Scientist: The target is eL18, a protein of the archaeal large ribosomal subunit, and the binder is a nanobody, numbered sequentially rather than by an antibody scheme.

Target: MARKKRVNQALYDASIKLRILGKKGGGKIWTVLADMLLLPKRRRVCVNVLKINRETSPGETVAVAGKVLGNGSIDHPVTVSAYSFSSAARRKILDAGGRCISLEELAKENPKGSNIRVIR

Starting nanobody: EVQLVESGGGLVQAGGSLRLSCAASGSISSITWEGWYRQAPGKQRVVVASITSSGEKGYSNSVKGRFTISRDNAKNTVYLQMNSLKPEDTAVYYCWLRLGSNSDYWGQGTQVTVSS

Computed backbone of the complex, before any changes:
Amino acid sequence: MARKKRVNQALYDASIKLRILGKKGGGKIWTVLADMLLLPKRRRVCVNVLKINRETSPGETVAVAGKVLGNGSIDHPVTVSAYSFSSAARRKILDAGGRCISLEELAKENPKGSNIRVIR
Amino acid sequence: EVQLVESGGGLVQAGGSLRLSCAASGSISSITWEGWYRQAPGKQRVVVASITSSGEKGYSNSVKGRFTISRDNAKNTVYLQMNSLKPEDTAVYYCWLRLGSNSDYWGQGTQVTVSS
């Protein structure tokens, strides 16, 4: 089945890496996140720090198969893994004591994908 | 097992400086995240500064511009340089680190007292 639009090569490459890591580590979450990265543009995940703050407790790990934006505030430490971060989001997450890592980095740290919350 | 040993606390006059150290020893595999928290009397323990394994640093608004976190990977030691100290900075300071995805360790804490 042919696509109506070309997939961004960087997104496609990131999706392929996640599928490979998911097969190696046994975590089905990585295949799910890989599929979400390739959603059509109007359905791609875009999450503000406000939502992350509302939906997490201190010390949790979240995965976003898309972009994290800086609207709102975050007041507790969270490991946030995403395809990309705006500069505002990165600063807010770090200053709340959290960290920002790529989905590939999280898959290497946690191959089985246990205790990860997926936020859409 | 990992043990964290804080040092460098003490009594200092307002406007002064202190440098805290936190040395990690034991079975250290992969430090992914580390930092400093503090707990003032009657208050919750709150984050002060953090540093990721890639070297990204974060500071609470109350210490930004005055405190600097740094790491010496060869010594497995993290530092907190605390300048322009205020009485509001008086607290027990705890270092903290994470190995891998979820193994967290805390130091026993070091007292910092800032007199006016």

Where is the site?

Colleague: It spans the target's helical residues Arg90, Arg91, Leu94 to Ala96 and Glu109, strand residues Thr61, Arg99 and Cys100, and loop residues Pro58, Gly59, Pro77, Gly97 and Gly98. All structures and outcomes here are computed, with no experimental confirmation.

Scientist: In the nanobody's CDR1, Trp33 rests against the target's Pro77 and Gly97 to Arg99. What does W33G do?

Colleague: It is predicted to diminish binding sharply. No reliable pose emerges, probably because glycine leaves no side chain to engage that patch.

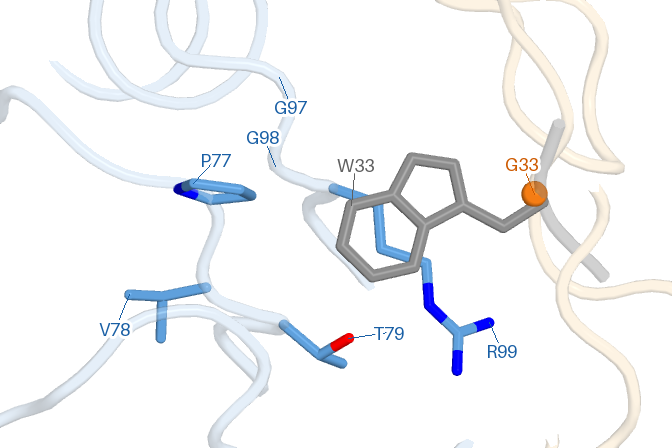
W33G is overlaid on the earlier pose near target Pro77 and Gly97 to Arg99, with the old side chain gray, the new residue orange and the target blue. Only one of the repeated predictions is pictured each time, with dashes for its possible hydrogen bonds; the description keeps to bonds found in a majority of the models.

Scientist: What about Y59D+N102L? The backbone of Tyr59 in CDR2 hydrogen-bonds to target Asp95, while Asn102 in CDR3 grazes target Asn115.

Colleague: The predicted effect is strongly negative, and the placement becomes uncertain. The new aspartate might repel target Asp95, but either mutation could be responsible.

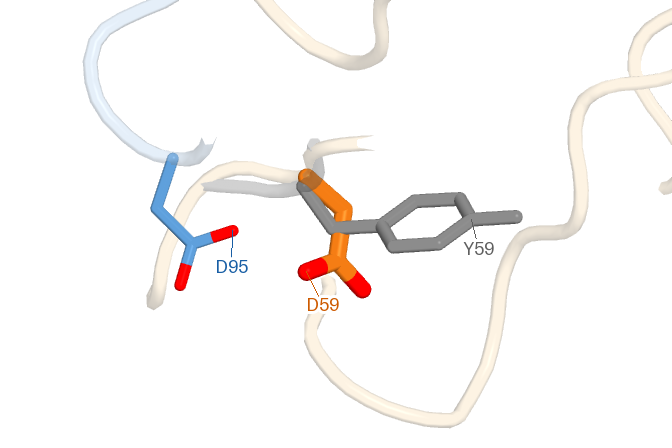
Y59D is overlaid on the earlier pose beside target Asp95.

Scientist: And N102G alone, at that same light contact with target Asn115?

Colleague: It is predicted to impair binding severely, leaving no dependable pose. So faint a contact hardly explains this; glycine may loosen CDR3.

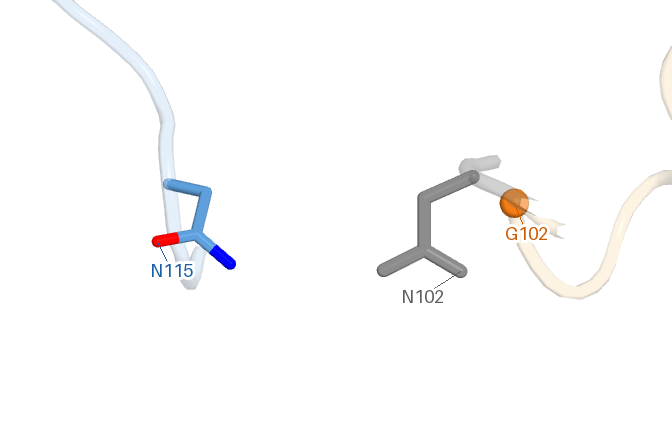
N102G is overlaid on the earlier pose near target Asn115.

Scientist: W33N+N102G changes both the ring lying on target Pro77 and Gly97 to Arg99 and the residue brushing target Asn115. What happens?

Colleague: The modelled interface improves, making this the incumbent, the best design so far. Asn33 hydrogen-bonds to the target's Gly98 backbone and Arg99, while Gly102 makes no lasting contact. The binder's Thr32 now meets target Arg99, and its Arg98 moves away from that like charge to bond with the target's Gly59 backbone. Some packing by binder Val47 and Glu56 is lost. Asn33 rescues the Gly102 design, perhaps because its amide suits exposed backbone, though W33N alone is untested.

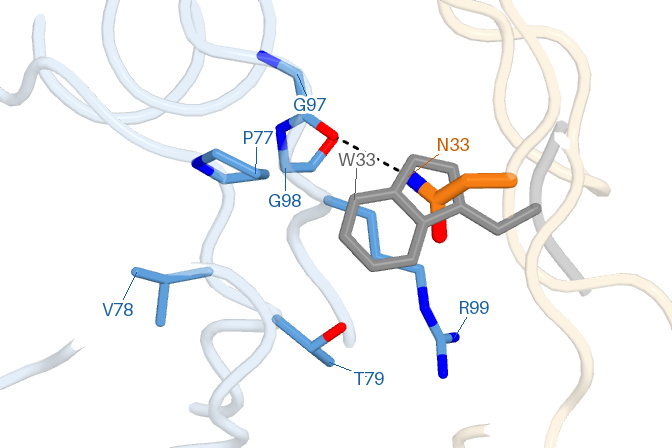
W33N is shown with target Pro77 to Thr79 and Gly97 to Arg99.

Scientist: Glu56 in CDR2 forms a salt bridge with target Arg90 and leans on target Leu94. How does E56F fare?

Colleague: It is predicted to be highly deleterious, with no settled pose. Phenylalanine could cover a leucine, but presumably cannot make up for the lost charge pair.

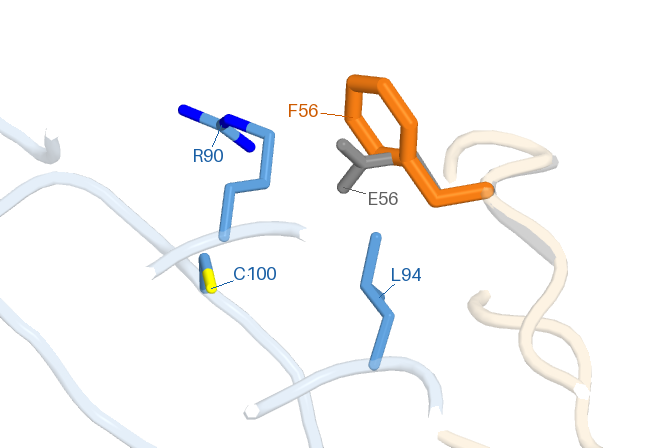
E56F is overlaid on the earlier pose by target Arg90, Leu94 and Cys100.

Scientist: Take N33D+E56W, where Asn33 bonds to target Gly98 and Arg99, and Glu56 pairs with target Arg90.

Colleague: The modelled interface deteriorates greatly, and the pose is unresolved. Aspartate lacks asparagine's hydrogen-bond donor and tryptophan lacks glutamate's charge, so either could contribute.

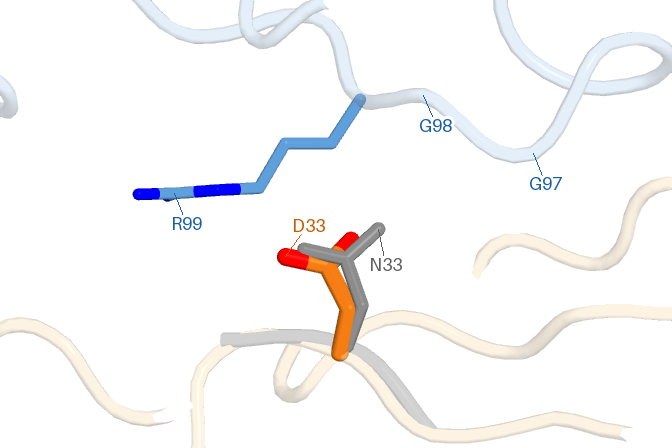
N33D is overlaid on the earlier pose by target Gly97 to Arg99.

Scientist: What if N33H alone replaces the amide bonding to target Gly98 and Arg99?

Colleague: The predicted effect is negative and large, without a trustworthy pose. Histidine can form hydrogen bonds too, but its ring may not match the amide's geometry.

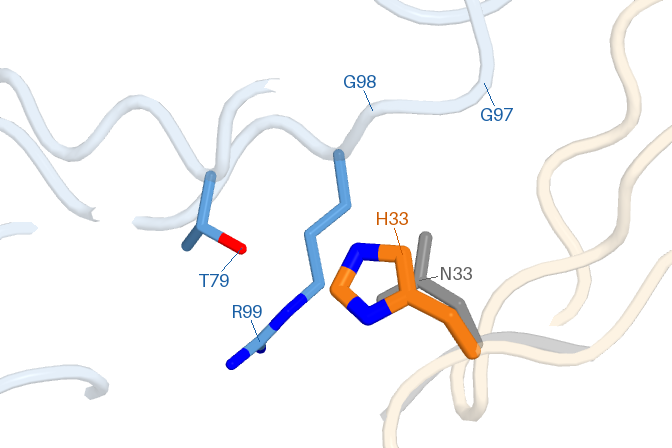
N33H is overlaid on the earlier pose near target Thr79 and Gly97 to Arg99.

Scientist: Gly58 in CDR2 lightly touches the target's Arg91, Leu94 and Asp95. What comes of G58R?

Colleague: It is predicted to impair binding greatly, and the nanobody finds no clear position. A long, positive side chain probably crowds the helix and may repel its arginines.

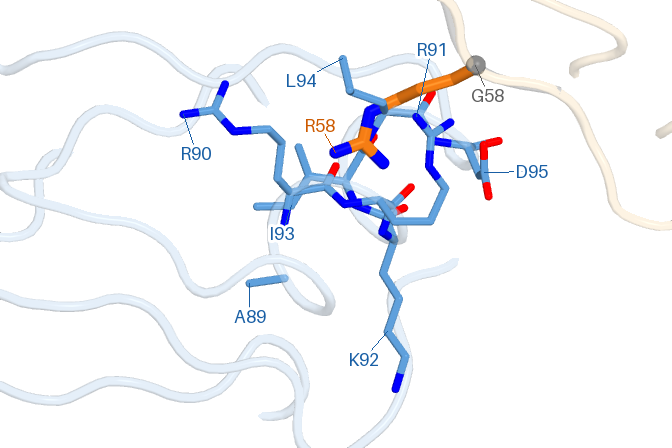
G58R is overlaid on the earlier pose against target Ala89 to Asp95.

Scientist: Consider Y59D+R98S. The binder's Tyr59 and Arg98 bond to the target's Asp95 and Gly59, respectively.

Colleague: The pair is predicted to be very deleterious, with no convincing pose. Y59D recurs, which makes an acid near target Asp95 suspect, but it is never tested alone.

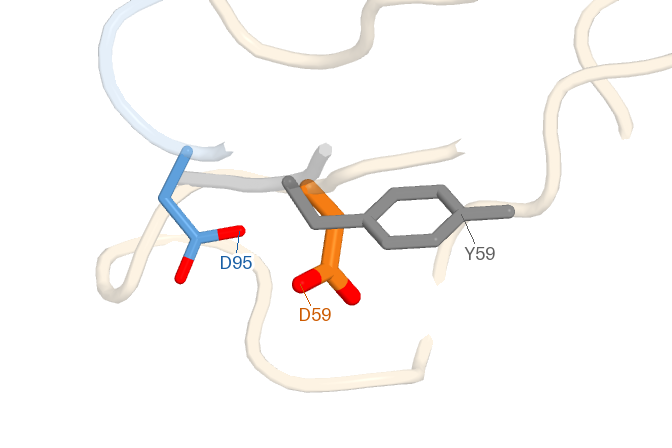
Y59D from this pair is overlaid on the earlier pose beside target Asp95.

Scientist: In CDR2, Thr52 sits against target Arg99, and the Lys57 backbone bonds to target Arg91. What of T52F+K57D?

Colleague: The modelled interface deteriorates drastically, leaving the arrangement uncertain. The ring may be too bulky, or the charge reversal may disturb CDR2; the two cannot be separated.

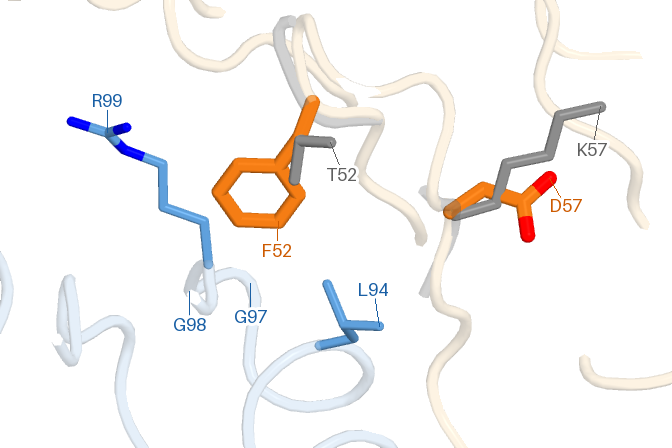
T52F+K57D is overlaid on the earlier pose near target Leu94 and Gly97 to Arg99.

Scientist: And Y59N+R98Y, again at the binder residues bonding to target Asp95 and Gly59?

Colleague: It is predicted to diminish binding, though less steeply, and the pose is doubtful. No acid is added here, so charge repulsion cannot explain every loss involving binder position 59. The tyrosine ring may help support CDR2, but R98Y could also be the cause.

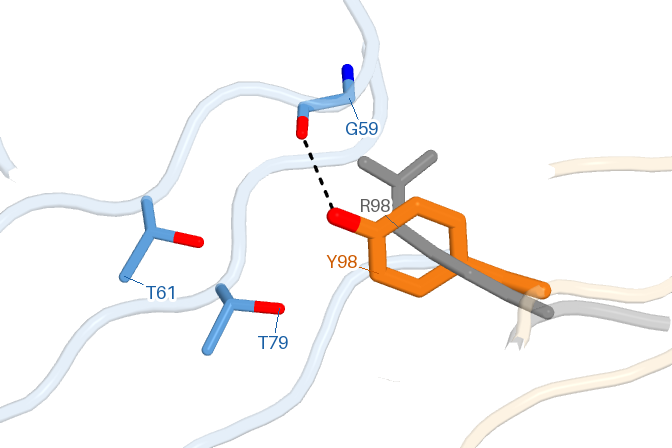
R98Y is shown with target Gly59, Thr61 and Thr79.

Scientist: With T32I+S50N, the binder's Thr32 starts against target Arg99, and its Ser50 skims target Leu94 and Gly97. What follows?

Colleague: The predicted effect is heavily negative, with no credible pose. Both side chains grow, so crowding at either is plausible.

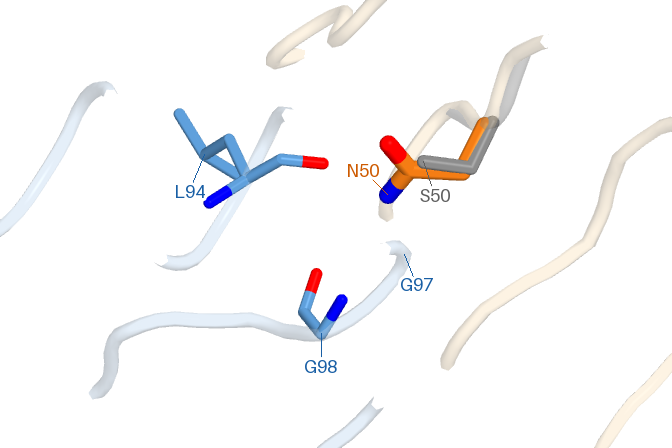
S50N is overlaid on the earlier pose near target Leu94, Gly97 and Gly98.

Scientist: Asp104 in CDR3 has no persistent contact with the target. What does D104Q do?

Colleague: It is predicted to be beneficial and joins the incumbent. Gln104 makes no lasting contact either, and the binder's Asn33 loses its hydrogen bonds to target Gly98 and Arg99. The contacts do not explain the gain.

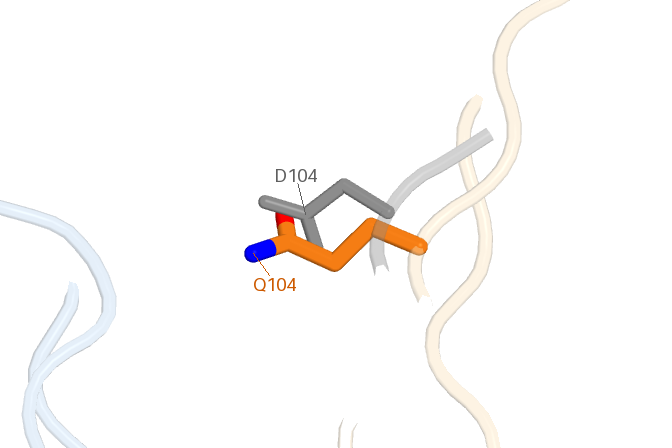
D104Q is shown with no target residue near enough to draw.

Scientist: How about T32E, where the binder's threonine lies against target Arg99?

Colleague: It is predicted to diminish binding markedly, with no stable placement. A salt bridge might seem available, but glutamate could be too long or be repelled by nearby target Glu109.

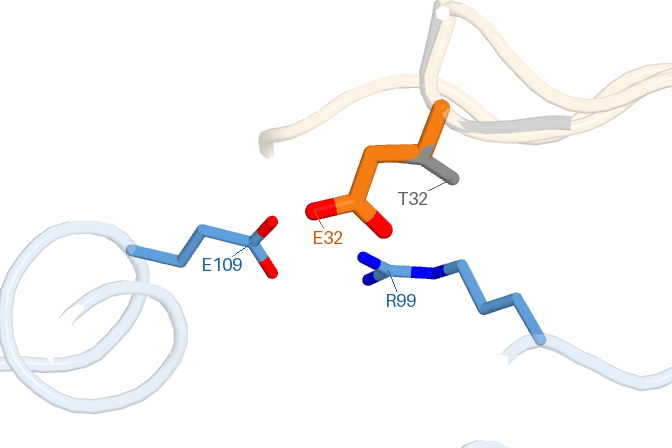
T32E is overlaid on the earlier pose near target Arg99 and Glu109.

Scientist: The binder's Arg98 now hydrogen-bonds to the target's Gly59 backbone, Thr61 and Thr79. What is the effect of R98L?

Colleague: It is predicted to boost binding and is carried forward. Leu98 only brushes target Gly59 and Thr79, but binder Trp96 now packs against target Pro77, and Asn33 regains its bond to the target's Gly98 backbone. Framework Lys64 also approaches the like-charged target Arg91. A compact, nonpolar residue may let its neighbours seat better, outweighing the lost bonds.

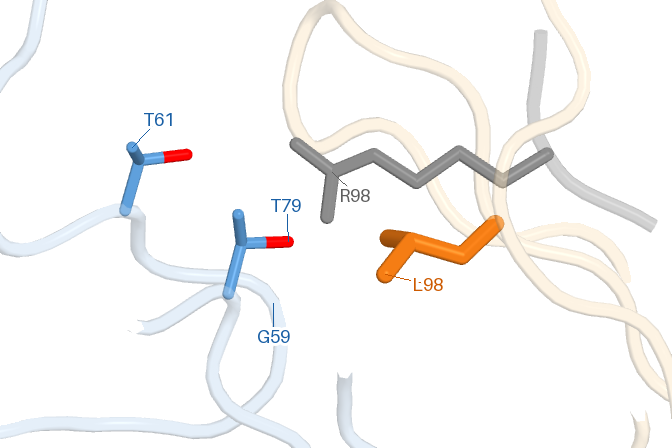
R98L is shown with target Gly59, Thr61 and Thr79.

Scientist: Gly100 in CDR3 makes no regular contact with the target. What about G100R?

Colleague: It is predicted to be neutral, so the incumbent stands. Arg100 packs against target Glu109 and forms a salt bridge with it, and binder Trp96 reaches target Gly97. The cost of shedding water and ordering a long side chain may offset these gains.

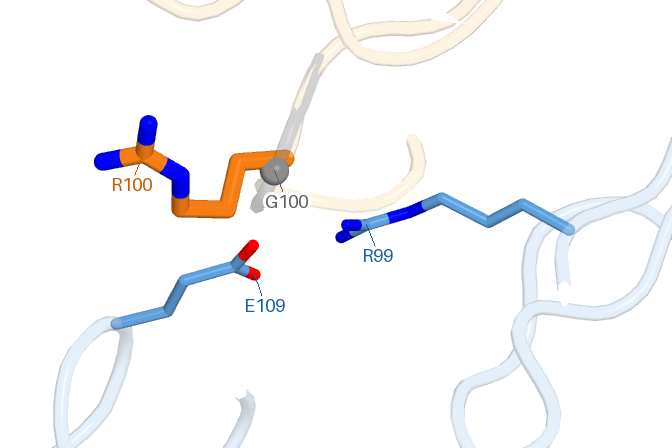
G100R is shown with target Arg99 and Glu109.

Scientist: And L99F+G100R, given that neither the binder's Leu99 nor its Gly100 steadily touches the target?

Colleague: The pair is predicted to improve binding and becomes the incumbent. The Arg100 salt bridge and the Trp96 contact with target Gly97 reappear, while binder Ser50 loses a bond to the target's Leu94 backbone. Comparison with G100R alone points to Phe99, at least alongside Arg100. It has no sustained target contact, so it may act by shaping CDR3.

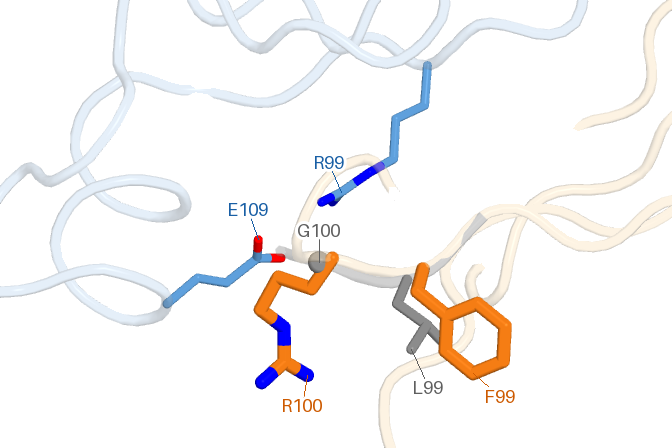
L99F+G100R is shown with target Arg99 and Glu109.

Scientist: Which design is best overall?

Colleague: That last one, carrying W33N+R98L+L99F+G100R+N102G+D104Q. It is predicted to improve binding greatly over the start, and its modelled interface is confident.

Final nanobody: EVQLVESGGGLVQAGGSLRLSCAASGSISSITNEGWYRQAPGKQRVVVASITSSGEKGYSNSVKGRFTISRDNAKNTVYLQMNSLKPEDTAVYYCWLLFRSGSQYWGQGTQVTVSS

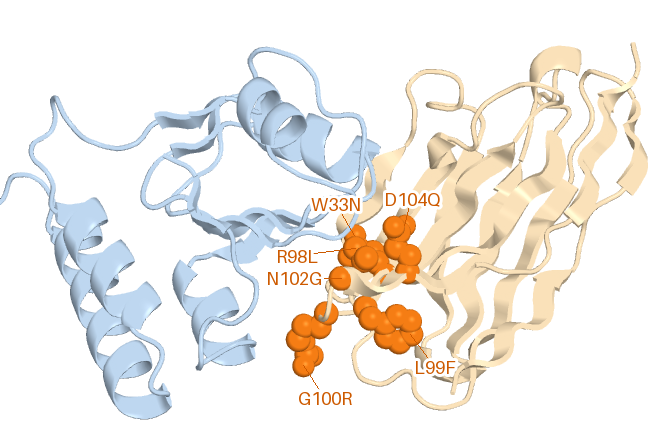
The final complex shows the target in pale blue, the binder in pale orange and the changed side chains as orange spheres.

Scientist: So what does this target want from a binder?

Colleague: The predictions favor a small amide at binder position 33, bonding to the target's Gly97 and Gly98 backbone, with compact threonines at 32 and 52 against target Arg99. Along the target's helix, they favor Glu56 pairing with its Arg90 and covering its Leu94, Tyr59's backbone and Lys64 engaging its Asp95, and Val47 against its Ala96. In CDR3, they favor Trp96 over target Pro77 and Gly97, leucine at 98, neutral glutamine at 104, and Phe99 alongside an Arg100 that reaches target Glu109.

They disfavor glycine or histidine at binder position 33, glutamate at 32, an aromatic replacement at 56 and arginine at 58. Replacing Tyr59 or enlarging positions 50 and 52 also looks risky, though that evidence comes only from paired mutations.